User: The target is the Haem-NO-binding protein from Flavobacteriaceae; the sequence may be one domain of it.
Target sequence: MLSLLSHLSKKTTISIDDLLLVYSEHFFDVLVNSYPELIKQYKDPIDMLASIESHIHVEVQKIYPDAELPTFQIQNKTKNSLTMIYKSSRAMYYFGLGLMNKTFEHFNSSAEIIMEKLKEDGTEVKFIITKN
Starting binder, the first baseline: QEDEEELREAIEEAEEIAEEAEEEVRKQGRPSAKARLLAKMIRLTDKYAKKSSNPKVLFALFYTLLQALQSL

Predicted structure:
Amino acid sequence: MLSLLSHLSKKTTISIDDLLLVYSEHFFDVLVNSYPELIKQYKDPIDMLASIESHIHVEVQKIYPDAELPTFQIQNKTKNSLTMIYKSSRAMYYFGLGLMNKTFEHFNSSAEIIMEKLKEDGTEVKFIITKN
Amino acid sequence: QEDEEELREAIEEAEEIAEEAEEEVRKQGRPSAKARLLAKMIRLTDKYAKKSSNPKVLFALFYTLLQALQSL
């Protein structure tokens, strides 16, 4: 995403959300190339979104047993929709958004993604995802 | 083991990048410092994705760099 980096370098203000979004989208590409078996096990973007961050969490905890990582709590899942509560102590929900964007892109699919802050500091965000 | 040494090296590089960025942002406060941090994070992730067959290295980098972003 070299062109995106060039665009960001021209802005007068760069937020942490910008960094999280760009890095998450790049990290997804790295996972696909380095961990194809993790990604290929999923045949549907909804199923993948429901499981992928939990898998990342487990792998990090093998290295850092006391790691404090963001979590998704599934509230509702159907064939075409997913509602999750994203909890993170430092409001990292734009990282979650980046992974979601890339997941649907990976499946040549699209979705409407709505983010509702349940707390104004962004530490709890409700993601309402509707596959088109 | 060789994997453990590579993991340690990757984490050390990530921590160095984080420290440089915090100092640069603190001293100058410029948006370009954040863009440079992001570029270094991407380059480091790509470096170890190509260099290492051990996925633990990528996940350790991921966690360390995210912690660094949270500190800005």
Structures and effects alike are computed, the effects from scores of the modelled interfaces, and nothing here was measured in an experiment. Take F59K first, on binder helix 3. What does that swap do?

Reply: It is predicted to be very harmful. In the baseline, binder F59 packs against L31, I56 and E59 of the target. With K59 the model finds no convincing pose. A likely reason is that lysine puts a charge where an aromatic ring had been resting on L31 and I56; having E59 nearby doesn't rescue it. The baseline keeps F59.

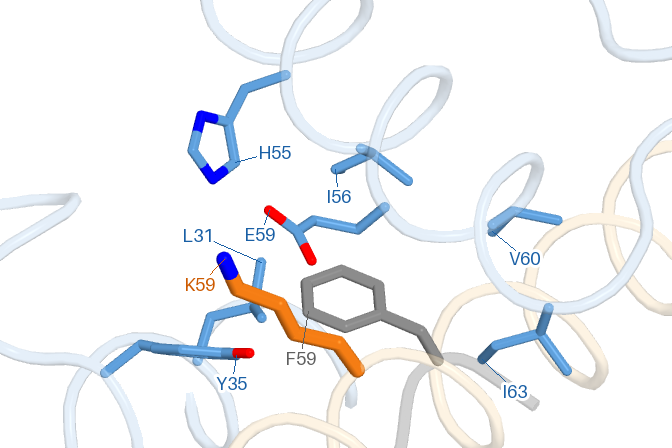
Close-up of F59K laid onto the earlier design's pose, with the old side chain in gray, the new one in orange and target residues including L31, I56 and E59 in blue. Throughout, dashed lines are the polar contacts of just the one model drawn; the text counts only contacts that most of the models share.

User: On helix 2, D46 hydrogen-bonds to the target's H26. What about D46H?

Reply: The modelled interaction gets much weaker, and the mutant has no reliable pose. The swap replaces an acid with a second imidazole facing H26. Losing the negative charge, a natural partner for a histidine, probably accounts for it. D46 stays.

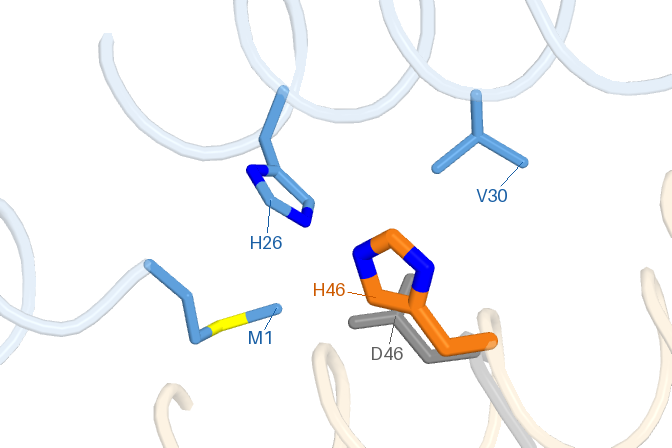
Close-up of D46H, with target residues M1, H26 and V30.

User: P31 is also on helix 2, packed against T12 and T13 of the target. How does P31A fare?

Reply: It is expected to bind about as well as the baseline. A31 gives up the packing on T12 and T13 and only grazes I14. Those proline contacts probably contribute little, since trimming them costs nothing noticeable. With no gain to keep, the baseline retains P31.

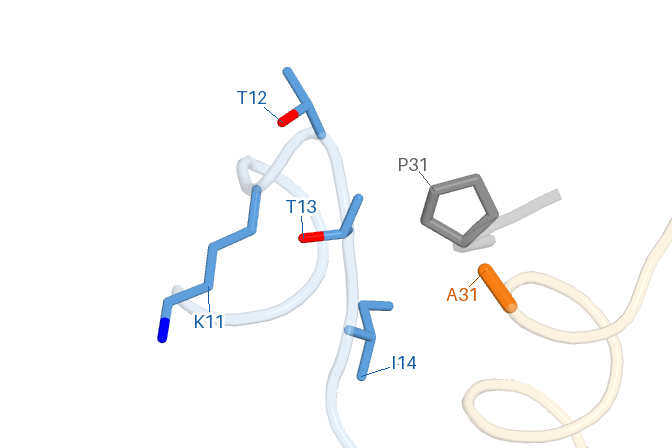
Close-up of P31A, with target residues K11, T12, T13 and I14.

User: And A60V, on helix 3? A60 sits against the target's I63.

Reply: This one is computed to be neutral. V60 still packs on I63, and the neighbouring binder residue K56 picks up packing on the target's E59. Both side chains are small and nonpolar, which fits the lack of change. A60 remains in the baseline.

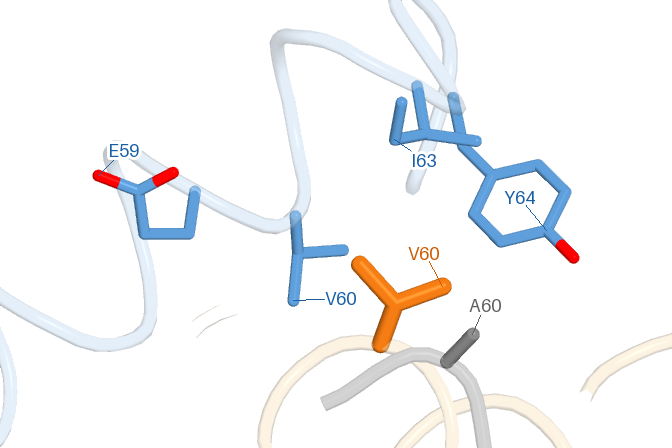
Close-up of A60V, with target residues E59, V60, I63 and Y64.

User: What about L72M, at the binder's very last residue?

Reply: It is predicted to be harmless, with no real change either way. Neither L72 nor M72 holds a steady contact with the target, so there is little for the swap to disturb. The baseline is unchanged.

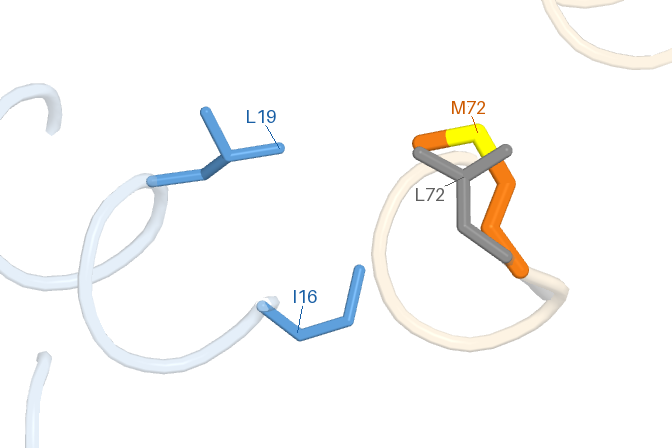
Close-up of L72M, with target residues I16 and L19.

User: T45, in the middle of helix 2, hydrogen-bonds to the target's Y23 and packs on V30. What does T45A do?

Reply: The modelled interface deteriorates badly, and no trustworthy pose remains. Alanine is small enough but has no hydroxyl, so it cannot make the side-chain hydrogen bond to Y23. That loss is the likeliest cause. T45 stays.

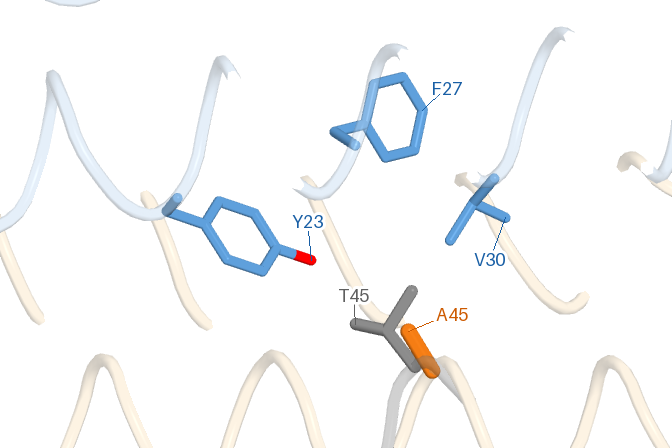
Close-up of T45A laid onto the earlier design's pose, with target residues Y23, F27 and V30.

User: Back to position 46. If histidine is one option, what about a greasy side chain, D46L?

Reply: D46L is computed to be highly unfavorable, and again the binder can't be placed with confidence. Leucine can neither hydrogen-bond to H26 nor offer it a charge. As with D46H, the missing acid is the probable reason. The baseline keeps D46.

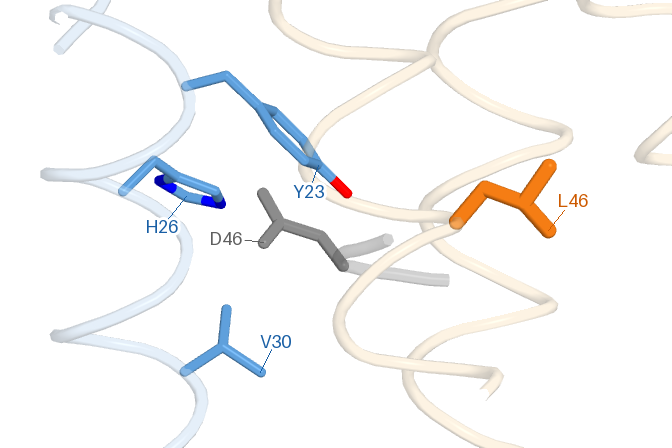
Close-up of D46L laid onto the earlier design's pose, with target residues Y23, H26 and V30.

User: T45Y would put a hydroxyl back at position 45, on a much larger side chain. How does it do?

Reply: It is expected to be a far weaker binder, with no dependable pose. Tyrosine is polar at its tip but much bulkier than threonine, so size is the likely problem here. Together with T45A, this suggests the site wants a side chain both small and hydroxyl-bearing. T45 holds its place.

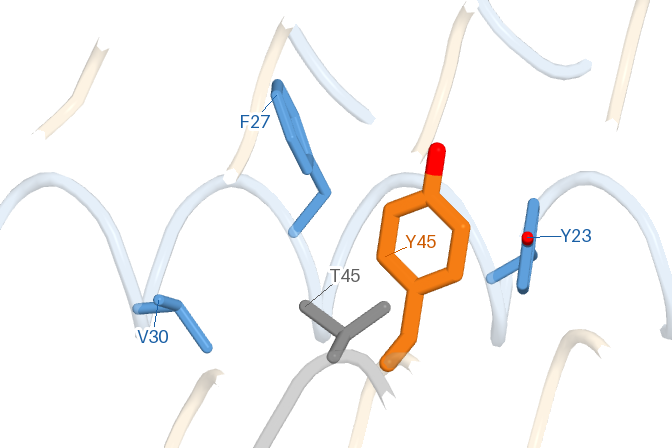
Close-up of T45Y, with target residues Y23, F27 and V30.

User: One more at 46: the aromatic swap D46F?

Reply: It is predicted to be harmful, though less drastically than D46H or D46L. This time there is a pose to read: F46 packs on the target's V30, but the hydrogen bond to H26 is gone. So is the one from binder K34 to the backbone of I14. The new packing apparently doesn't repay those polar losses. D46 stays.

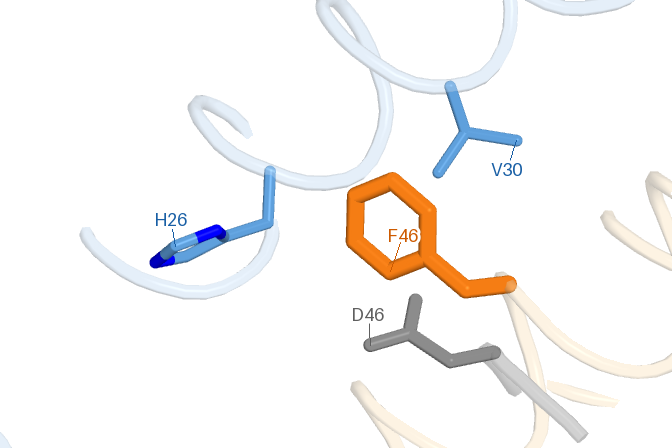
Close-up of D46F, with target residues H26 and V30.

User: Now a triple mutant, A39R/A49F/L66V. A39 and A49 are on helix 2, where they lightly touch L5 and V30/S34 of the target; L66, on helix 3, packs on M92 and F95.

Reply: The modelled interaction gets much weaker, and none of the three new side chains has a pose worth interpreting. Two swaps enlarge small residues beside the target, and the third shortens a packing one. Any of these could hurt, but the swaps came together, so the blame can't be divided. None is carried forward.

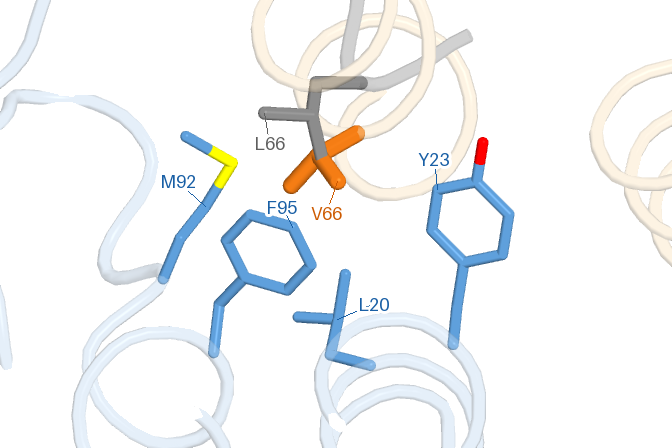
Close-up of L66V, with target residues L20, Y23, M92 and F95.

User: Another triple: P31Y/P55D/L58N. P55 and L58 open helix 3, against Y35 and V30 of the target.

Reply: This mutant is computed to be strongly unfavorable, and its pose is not credible. P55D and L58N both put polar groups where nonpolar side chains had packed, which may be the trouble. P31Y changed at the same time, so no single swap can be held responsible. The baseline is still the starting design.

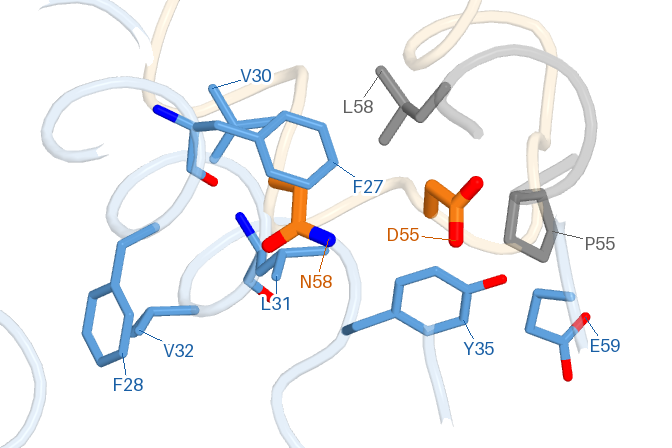
Close-up of L58N and P55D laid onto the earlier design's pose, with target residues including F27, V30, L31 and Y35.

User: P31D, on its own?

Reply: It is predicted to be helpful, and D31 joins the baseline. The contacts alone don't show why: P31 packed on T12 and T13, whereas D31 only lightly touches T12, T13 and I14. One possibility is charge, because K10 and K11 come just before this stretch of the target, though no direct contact with them is seen.

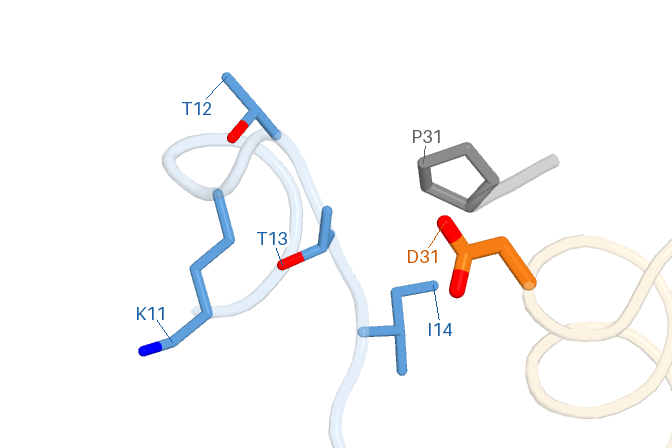
Close-up of P31D, with target residues K11, T12, T13 and I14.

User: With D31 in place, consider I42K/L61W/L66M. I42 packs on M1, Y23 and H26 of the target, L61 grazes Y23, and L66 packs on M92.

Reply: The modelled interface improves, and all three swaps are carried forward. K42 keeps only the packing on H26, W61 still just grazes Y23, and M66 still packs on M92. The whole pose shifts as well. Elsewhere, binder I11 gains Y64, M41 gains L19 and T45 gains packing on Y23, while L58 loses Y35, F59 loses E59 and F62 loses I56. The benefit belongs to the set; which swap supplies it is unknown.

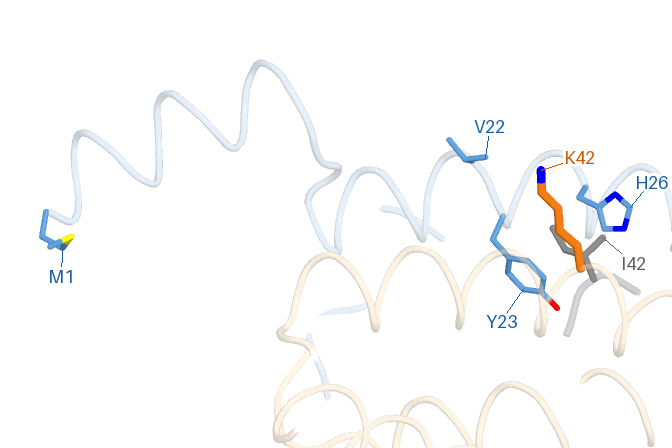
Close-up of I42K, with target residues M1, V22, Y23 and H26.

User: On that baseline, what about T45V/A49Q/K56F? K56 is on helix 3, packed against the target's E59.

Reply: It is expected to be a much weaker binder, without a usable pose. T45V removes the hydroxyl that bonds to Y23, which would fit the earlier result for T45A. A49Q and K56F add bulk or polarity at the same time, however, so their shares remain open. The baseline stands.

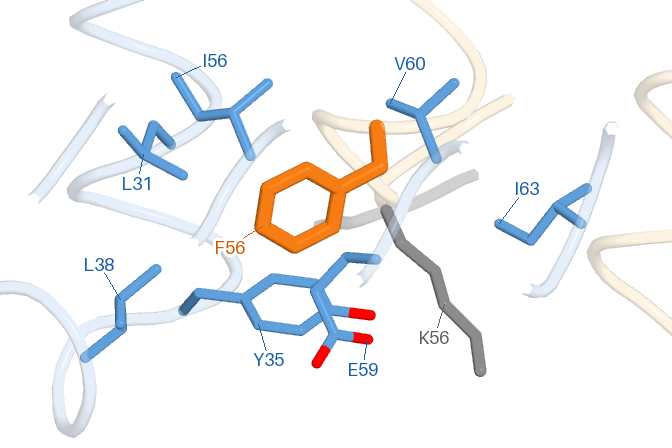
Close-up of K56F, with target residues including Y35, I56, E59 and V60.

User: And L7F/Y48W/F62A? L7 is on helix 1 against I63, Y48 is on helix 2 near Y35, and F62 is on helix 3 against L20, Y23, M92 and F95.

Reply: That combination is predicted to be harmful. F7 adds V60 to its packing on I63, and W48 grazes Y35 just as Y48 did. A62 touches only Y23 and F27, losing L20, M92 and F95. Binder M41 also loses L19, and T45 loses its packing on Y23 and H26. The shrunken side chain at 62 is a reasonable suspect, but the test doesn't isolate it. All three swaps are dropped.

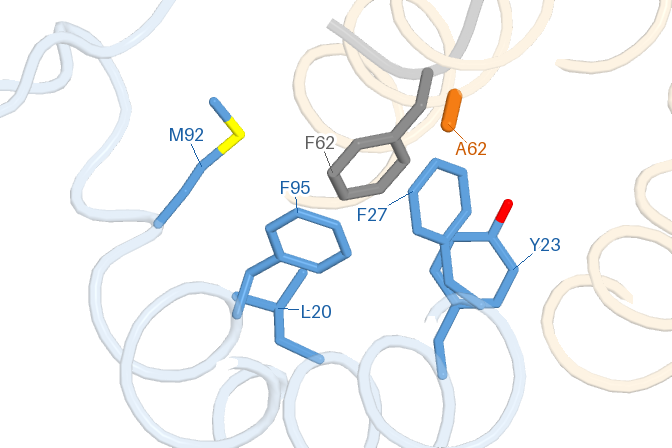
Close-up of F62A, with target residues L20, Y23, F27, M92 and F95.

User: What if K56 becomes small instead, as K56A alone?

Reply: The modelled interaction gets stronger, and A56 enters the baseline. Losing a lysine beside E59 might sound costly, yet A56 still packs on E59 and adds V60. Perhaps a small nonpolar residue simply suits V60 better. M66 also gains a hydrogen bond from its backbone to the target's R90, although A60 loses V60 and Q67 loses its packing on E68.

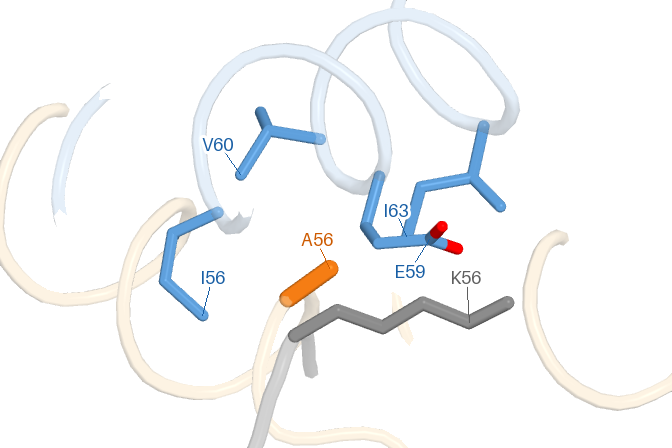
Close-up of K56A, with target residues I56, E59, V60 and I63.

User: Next, M41Y/K42R/L69F. M41 packs on L19 and Y23, K42 packs on H26 and bonds to it through its backbone, and L69, near the binder's end, makes a backbone hydrogen bond to R90.

Reply: The modelled interface deteriorates severely, with no pose to rely on. K42R preserves the positive charge, while M41Y and L69F bring in aromatic rings. Which of them does the damage can't be told from this mutant, so M41, K42 and L69 all remain.

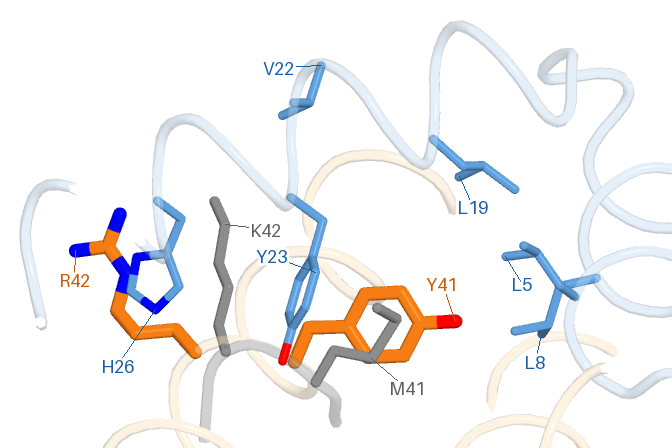
Close-up of M41Y and K42R, with target residues including L19, Y23 and H26.

User: And M66Y? In the current baseline M66 packs on L20, R90 and M92, besides its backbone bond to R90.

Reply: M66Y is computed to be very unfavorable. Y66 still packs on L20 and M92, but both the packing on R90 and the backbone hydrogen bond to it disappear, and the pose shifts. The rigid, bulkier ring probably fits less well than flexible methionine. M66 stays.

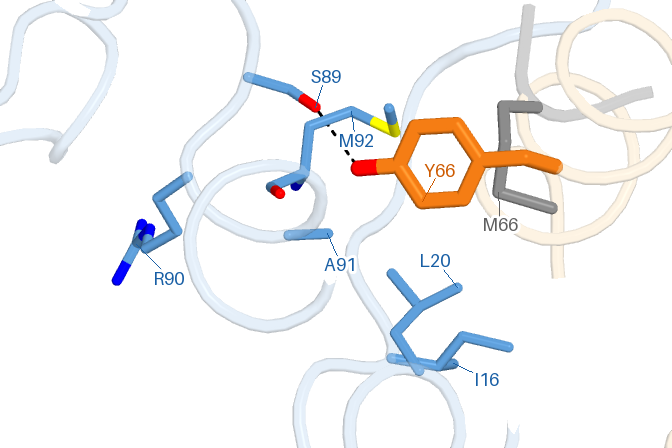
Close-up of M66Y, with target residues including L20, R90 and M92.

User: Which design comes out best overall?

Reply: The one carrying P31D, I42K, L61W, L66M and K56A, which is predicted to be a far stronger binder than the starting design.
Final binder: QEDEEELREAIEEAEEIAEEAEEEVRKQGRDSAKARLLAKMKRLTDKYAKKSSNPAVLFAWFYTLMQALQSL

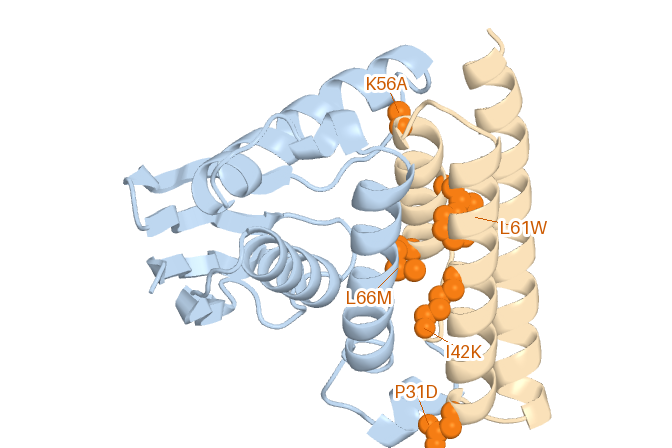
The whole final complex, with the target in pale blue, the binder in pale orange and the side chains that differ from the start as orange spheres.

User: So what does this target want from a binder?

Reply: The predictions favor a polar pair on helix 2 set among nonpolar packing. Position 46 should be an acid facing H26: histidine, leucine and phenylalanine each fail there alone. Position 45 should be small with a hydroxyl, to reach Y23; alanine and tyrosine both fail alone, and valine fails within a group.

On helix 3, position 59 favors an aromatic side chain against F27, L31 and I56, and a lysine there should be avoided. Position 62 probably wants bulk near L20, Y23 and F95, though F62A was tested only alongside other swaps. Position 66 suits methionine, beside L20, R90 and M92. Tyrosine is clearly unfavorable there, while valine's failure and methionine's arrival both came in groups. Position 56 favors small alanine over lysine, next to E59 and V60; phenylalanine failed there only in company.

At the edge, aspartate at 31 is preferred near T12 and T13, where proline and alanine are about equal. Positions 60 and 72 tolerate the conservative swaps tried. K42 and W61 arrived in a helpful group, so their own value is unproven. So is the harm from altering M41 or L69, though keeping both is the cautious choice.